Mutating a minibinder against a Ktedonobacter peroxiredoxin

The target is a thioredoxin-dependent peroxiredoxin from Ktedonobacter sp.

Target sequence: MVLQEQQLAPDFRLPAVGDDDAAVITYVRLAQLRGKLVLIMFVPKGDRRGNALEIGGFRAVHQALRERGVTVFVISTATLTTQKQFVVHYHLPFQLLSDTDATVARAYGVWIEKRLFGKPYQGVERTTMLIDQEGKLRKIWRRIRPEGHAEEVLAFVETLFGPLTSSTAVSDGMMKAPLPL

Starting binder: SKKYKAEVEALIENRKFVLADAGFSKKESKKPLKKVRRAAKKMEETGSSKTLDDLNYDVVNGAEVFQ

Predicted complex (target, then binder):
Amino acid sequence: MVLQEQQLAPDFRLPAVGDDDAAVITYVRLAQLRGKLVLIMFVPKGDRRGNALEIGGFRAVHQALRERGVTVFVISTATLTTQKQFVVHYHLPFQLLSDTDATVARAYGVWIEKRLFGKPYQGVERTTMLIDQEGKLRKIWRRIRPEGHAEEVLAFVETLFGPLTSSTAVSDGMMKAPLPL
Amino acid sequence: SKKYKAEVEALIENRKFVLADAGFSKKESKKPLKKVRRAAKKMEETGSSKTLDDLNYDVVNGAEVFQ
């Protein structure tokens, strides 16, 4: 089923890692993130070049997104160990979630048949979704190109409630809620 | 331009992981990798406006895989 904007995003509970991860496995449950803007990036595990470009772009704009109340996650079918290596190596300021059996990718409609040099295979379509504070899909970017995508997302987020000033946004609390649709 | 050859080799290394993830053996990967290298060389020789990142995207996500 193809997800559309304004639909409730499918819930999930996935193991997660960050740069400051503890020895205990941490889980992220989407339903527990009500009240926050949530940005989810689905990326294919094999395209290291594309992933580095896309994720690096989001690392560069992450502070601006955070100041606007956006919590960022990356989801792939890579193992948690592989995700941990990546998040530590690049000192990523957001968590990477592991969907090894593609259950969440299927629920989100991003687990598709691909073809590479005539050979069919299943994989993740590079897709980004912004989920609003009520858990509804606010914006979906499909079949994205990694270059420039982070700036595209930030520009959209900025249309929701305008630029921050240093006096109102820096670490003391979040900006006002984004404008409704 | 001389740095272009190094960038092509980096693209080829990424392509090996993409092919492996898609289920290609090393033997099955030889011809696809040769095709990617040839495409990158032709892009330089013809002054193509496409970048190696464009080539990486097109090969990974080619029009047929979106069907």

The structures here are computed rather than measured, so every effect on binding is a prediction.

The first mutant is D21S. Asp21, on the binder's first helix, lies against the target's Lys45 and Gly46 and forms a salt bridge with the lysine. Versus the starting design, D21S is predicted to bind far worse. The mutant cannot be placed reliably on the target. Serine is shorter and uncharged, so the lost salt bridge is the likely cause.

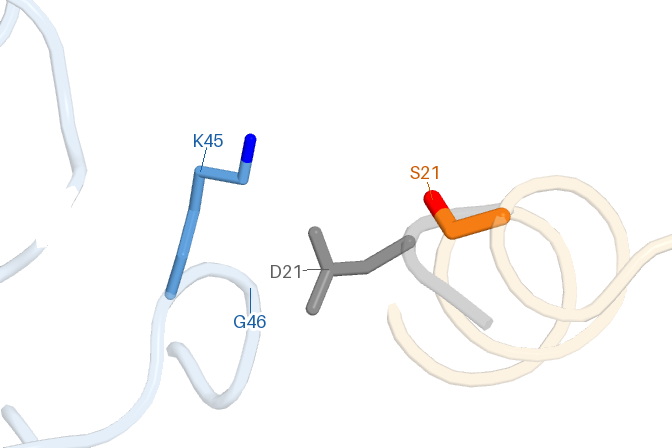
D21S beside target Lys45 and Gly46, with the old side chain gray, the new one orange and target residues blue. Here and below, any dashes link polar atoms that lie close in one sampled model; the text goes by what most predictions agree on, which may be fewer bonds.

D53Y changes a third-helix aspartate that pairs with target Arg49 and touches Leu53 and the like-charged Glu147. The predicted effect, judged against the starting design, is a reduction in binding. Tyrosine hydrogen-bonds to target Asp47 and meets Gly50, Leu53 and Pro146, but the salt bridge goes, as does binder Asn56's packing against Arg49. Engaging that arginine seems to matter more than the ring's added surface.

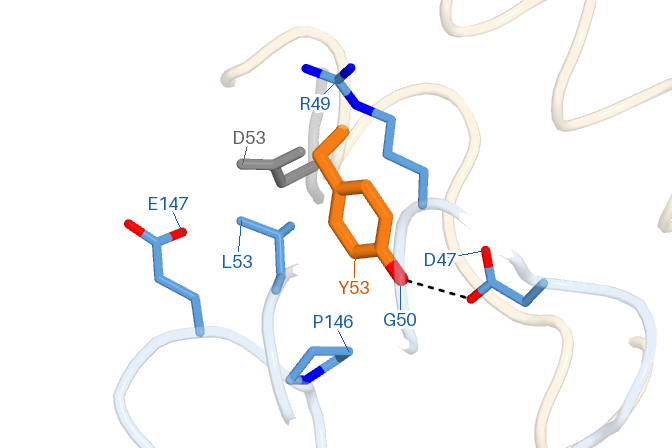
D53Y with target Asp47, Arg49, Gly50, Leu53, Pro146 and Glu147.

V65E alters the binder's C-terminal loop, where Val65 has no lasting contact with the target. The predicted verdict is favorable, and V65E is carried forward. The glutamate only grazes target Phe117, while binder Leu19 loses contact with target Leu116. These contacts hardly explain the gain, though a negative charge may suit a site rich in lysine and arginine.

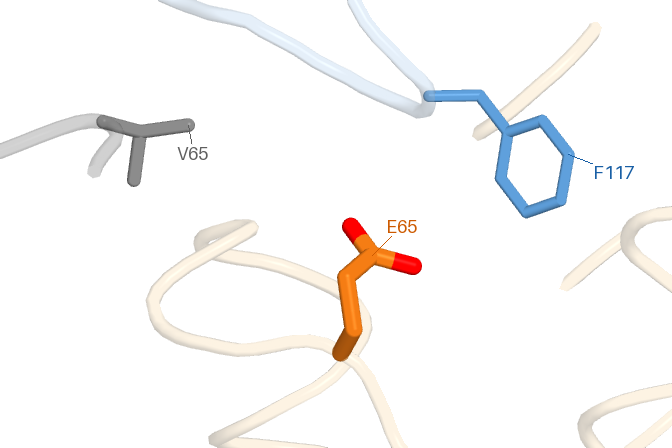
V65E near target Phe117, with the old binder superimposed on the new pose.

Next door, E64S replaces a glutamate with no stable target contact. The binder bearing it is modeled to engage less tightly than the best design so far. Serine makes no contact either. Binder Leu19 gains packing against target Leu116 and Phe117, and binder Tyr57 against Ile144, while binder Lys31 leaves Phe117. The loss of negative charge could be responsible.

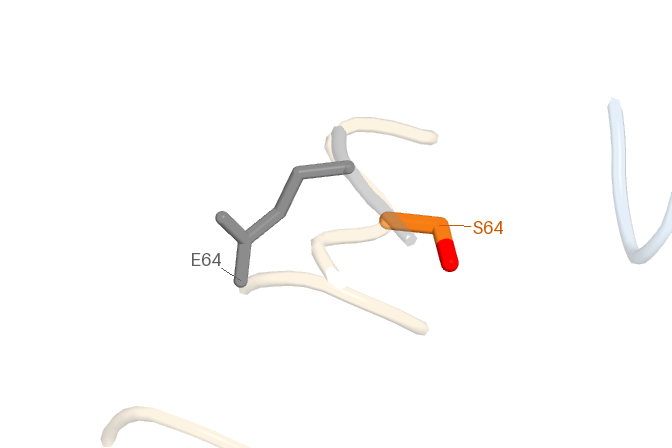
E64S, with no target residue close enough to draw.

Y4R sits early in the first helix, where Tyr4 has no persistent partner on the target. This variant should bind about as well as the best design so far, and it is not kept. Arginine stays clear too, although binder Glu64 picks up a hydrogen bond to the backbone of target Phe117. Added positive charge is apparently tolerated here.

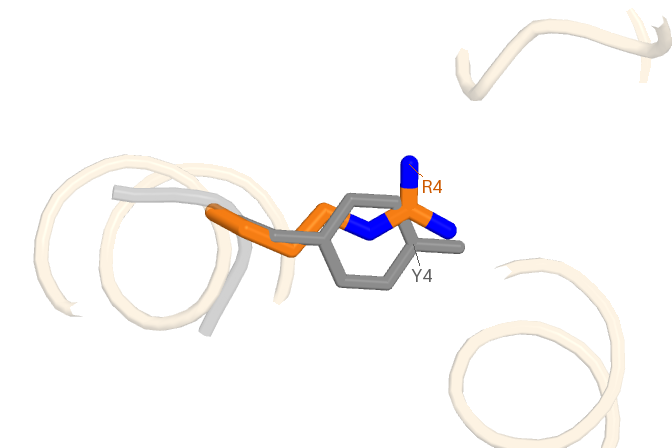
Y4R, with no target residue in drawing range.

K42E reverses a charge on the second helix, at a lysine that holds no steady contact with the target. The prediction is that it strengthens binding, so the best design so far becomes K42E/V65E. The glutamate also stays off the target, but binder Asp53 no longer crowds target Glu147. That relief, or longer-range attraction to the basic site, may account for the gain.

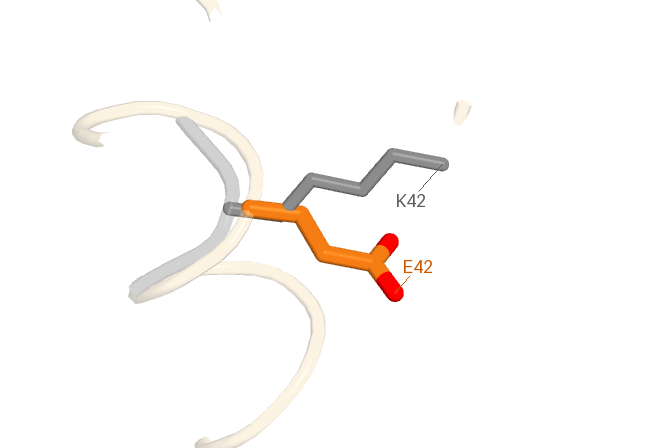
K42E, with no target residue near enough to show.

A63N returns to the C-terminal loop, where Ala63 has no regular target contact. Versus the best design so far, it is predicted to bind worse. Asparagine finds no partner. Binder Leu19 and Phe66 gain contacts with target Phe117 as binder Lys31 loses its own, and binder Tyr57 hydrogen-bonds to the backbone of target Arg143. None of this clearly explains the decline.

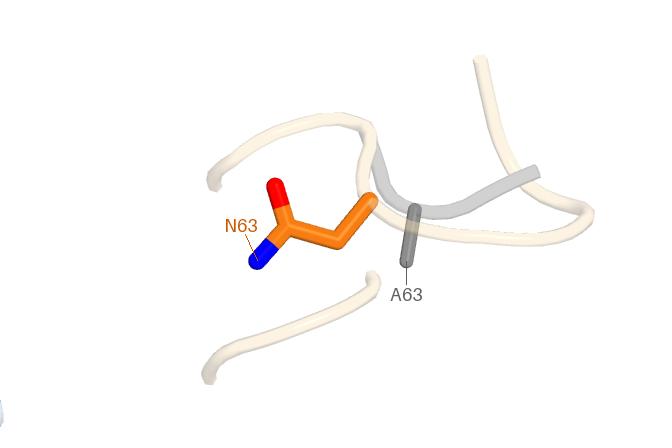
A63N, with no target residue close enough to draw.

E64S is now tested on the K42E/V65E background, where Glu64 again lacks a stable target contact. Its computed effect on binding, judged against that design, is a reduction. Serine stays out of contact, and binder Lys31 again leaves target Phe117. The same result on two backgrounds suggests that the glutamate helps indirectly, through charge or loop shape.

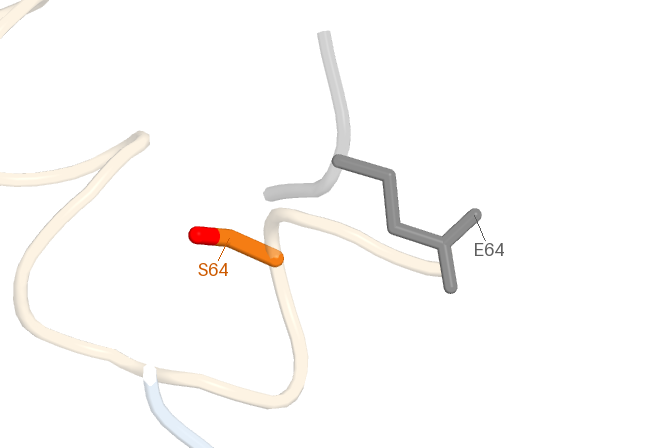
E64S, with the old binder superimposed on the new pose and no target residue in range.

L52V shortens a third-helix leucine that only brushes target Arg49. The predicted verdict is strongly unfavorable. Valine brushes Arg49 too, but binder Leu11 loses that arginine, and binder Asp53 moves from target Leu53 toward Glu147. Leucine probably supports the helix packing behind these contacts, a job for which the smaller, beta-branched valine is poorly suited.

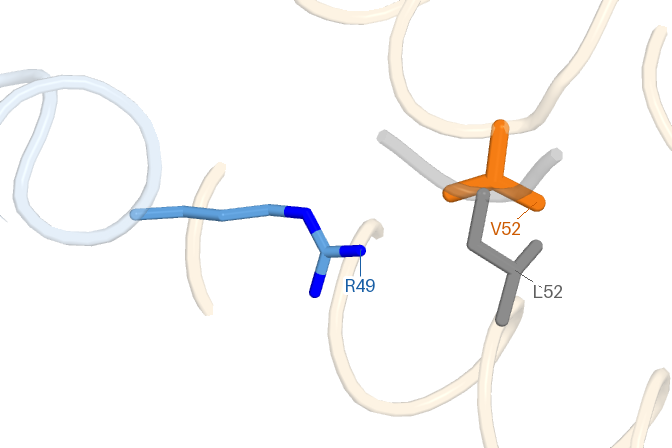
L52V beside target Arg49.

V60I adds a methyl group to a third-helix valine resting against target Asp47. This binder is expected to engage far less tightly than the best design so far. Isoleucine still meets Asp47, and binder Tyr57 and Asp58 gain contacts around target Arg143 to Arg145, but binder Leu11 loses target Arg49 and binder Lys31 loses Phe117. I suspect the extra bulk disturbs a snug fit.

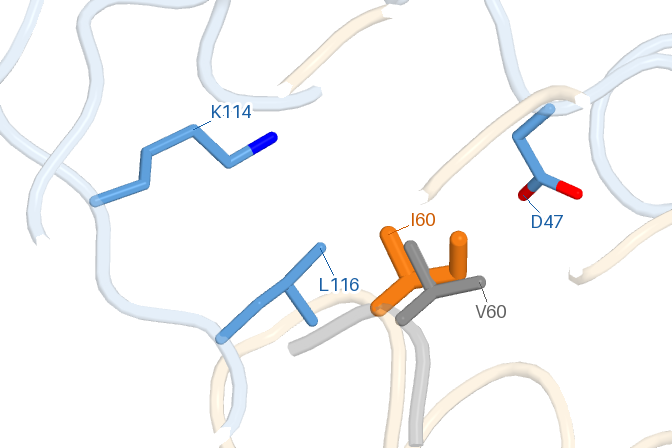
V60I with target Asp47, Lys114 and Leu116.

F17L replaces a first-helix ring that lies against target Arg48. The variant should bind less tightly than the best design so far. Leucine reaches both Arg48 and Gly46, while binder Asp53 approaches target Glu147 and binder Lys31 leaves Phe117. A flat aromatic face may simply be the better partner for arginine, since it allows a cation–pi interaction.

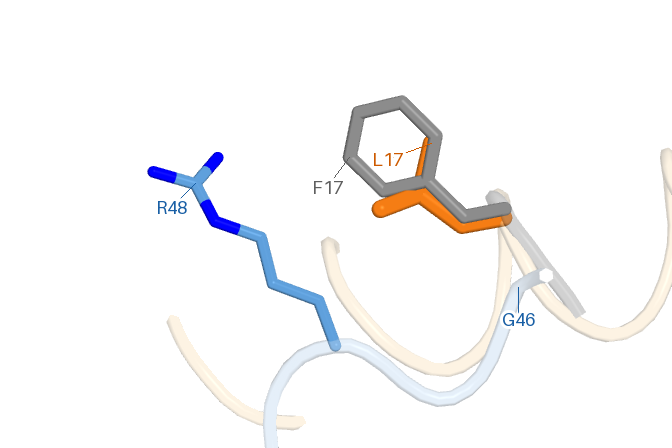
F17L with target Gly46 and Arg48.

F24Q lies in the loop after the first helix, where Phe24 nestles against target Leu116, Phe117 and Lys119. The prediction is that it greatly weakens binding. No trustworthy bound arrangement emerges. Polar glutamine is presumably a poor substitute for a ring covering this largely hydrophobic patch.

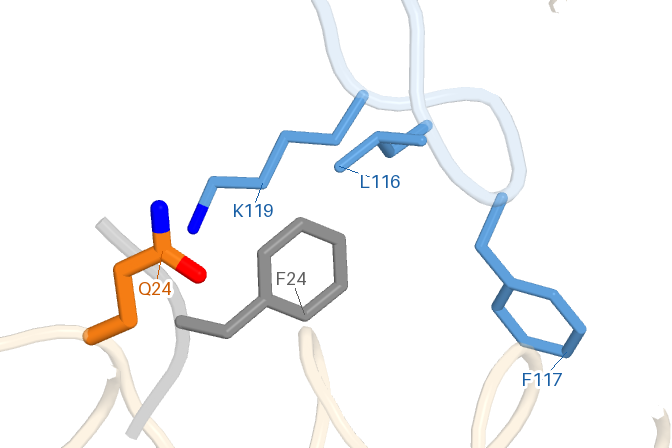
F24Q superimposed on the earlier design's pose, with target Leu116, Phe117 and Lys119.

L52E puts an acid in place of the leucine that grazes target Arg49. Versus the best design so far, it is predicted to bind far worse. Glutamate does form a salt bridge with Arg49, but binder Asp53 loses its own, and binder Asn56 stops packing against the arginine. The new pairing seems to displace useful ones. Together with L52V, this suggests that position 52 needs leucine's shape and hydrophobicity.

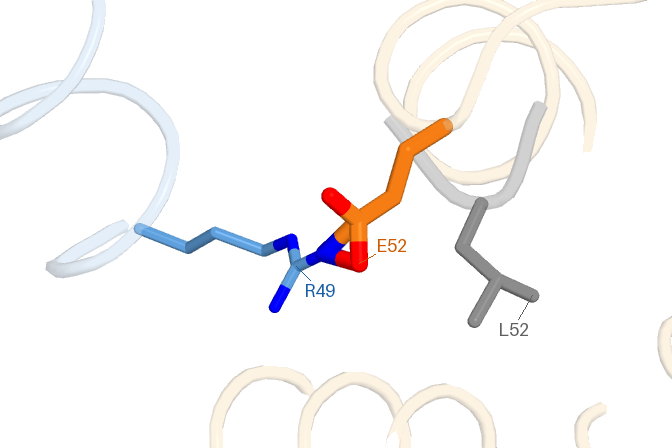
L52E beside target Arg49.

R15M removes a first-helix charge that just skims target Leu116. The predicted effect, judged against the best design so far, is improved binding, and R15M joins K42E/V65E. Methionine holds no steady target contact, but binder Leu19 now packs against target Leu116 and Phe117. Removing the arginine may let this hydrophobic patch settle, or ease repulsion from the basic site. Binder Asp53 nears target Glu147 again and binder Lys31 leaves Phe117, so neither change alone appears decisive.

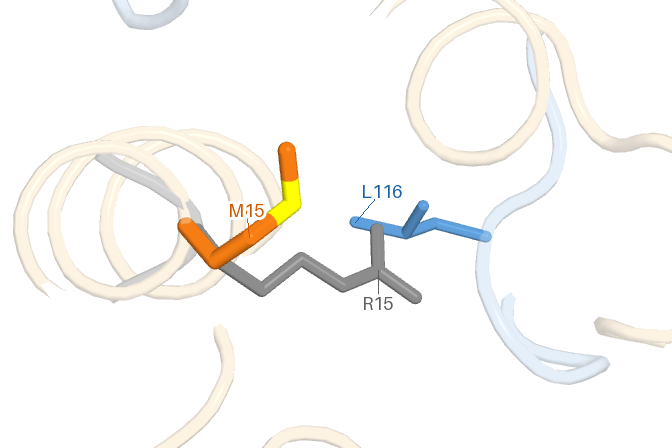
R15M near target Leu116.

A22E enlarges an alanine at the end of the first helix, tucked against target Leu116 and Tyr121. The predicted verdict is unfavorable. Glutamate keeps both contacts and adds a hydrogen bond from its backbone to target Lys119. However, binder Glu28 loses its salt bridge to that lysine, and binder Phe66 its backbone bond to target Phe117. Despite gains around target Arg143 to Arg145, a small nonpolar residue seems to fit better here.

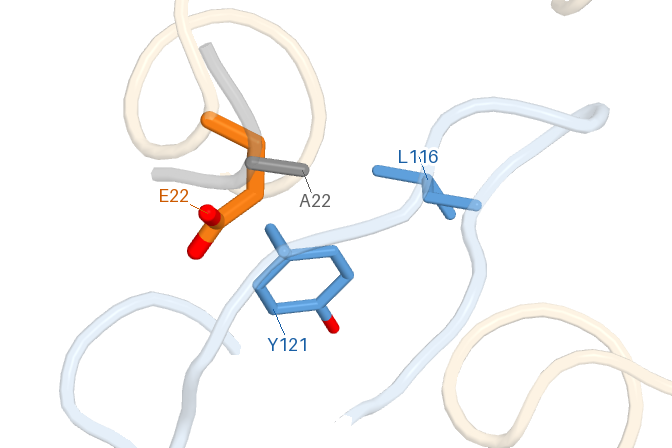
A22E with target Leu116 and Tyr121.

N14W changes a first-helix asparagine that hydrogen-bonds to target Asp47 and the backbone of Arg48 and Arg49, and also packs against Arg49. The binder bearing it is modeled to engage far less tightly than the best design so far. Tryptophan lies against target Gly46 and Asp47 without those bonds, and the binder shifts. Its Glu7 gains a salt bridge to target Arg49, but its Phe17, Val18 and Leu19 lose target Arg48, Asp47 and Phe117, respectively. Asparagine's compact amide probably holds the helix in register.

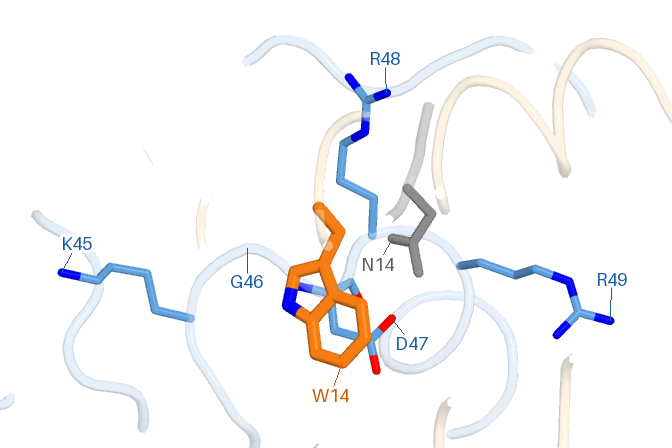
N14W with target Lys45, Gly46, Asp47, Arg48 and Arg49.

F17Y adds a hydroxyl to the ring against target Arg48. The variant should bind about as well as the best design so far, and Phe17 stays. Tyrosine preserves the contact, while binder Tyr57 gains a hydrogen bond to the backbone of target Arg143. Set beside F17L, this supports the idea that the aromatic ring is what counts.

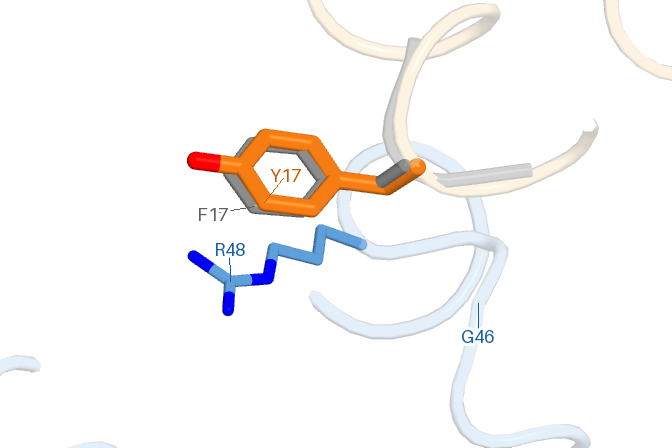
F17Y with target Gly46 and Arg48.

D58S replaces a third-helix aspartate that makes only glancing contact with target Arg145. The prediction is that it leaves binding roughly unchanged, and it is not adopted. Serine has no lasting target contact, and binder Phe66 loses its backbone bond to target Phe117. The aspartate probably contributes little, with binder Asp54 already pairing with Arg145.

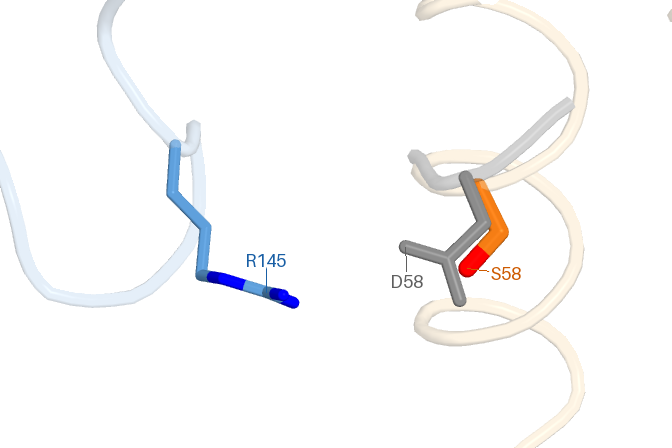
D58S near target Arg145.

The best design overall is R15M/K42E/V65E, predicted to bind far better than the start, with a confidently modeled interface.

Final binder: SKKYKAEVEALIENMKFVLADAGFSKKESKKPLKKVRRAAKEMEETGSSKTLDDLNYDVVNGAEEFQ

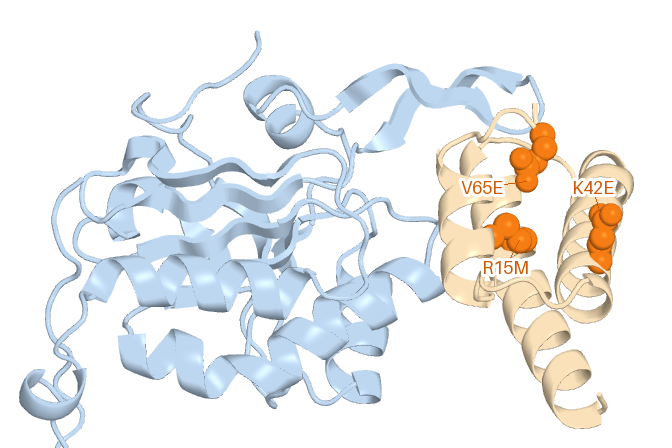
The final complex, with the target pale blue, the binder pale orange and side chains differing from the start as orange spheres.

The predictions favor a binder that meets the target's Lys45 to Arg49 stretch with a compact hydrogen-bonding amide at 14, an aromatic ring at 17, acids at 21 and 53, and valine at 60. Against the target's Leu116, Phe117, Lys119 and Tyr121, they favor hydrophobic cover from binder Phe24 and a small residue at 22. Binder Leu19, Glu28, Asp54 and Asn56 also make modeled contacts, though none was mutated.

Around this core, they favor keeping the binder's Leu52 and Glu64 and shifting its charge toward negative at 15, 42 and 65. That is plausible for a basic site, but it is no general rule, since Y4R and D58S come out neutral and L52E and A22E lose ground. The things to avoid are extra bulk at 14, 22 or 60, a polar residue at 24, and new contacts that come at the expense of existing salt bridges.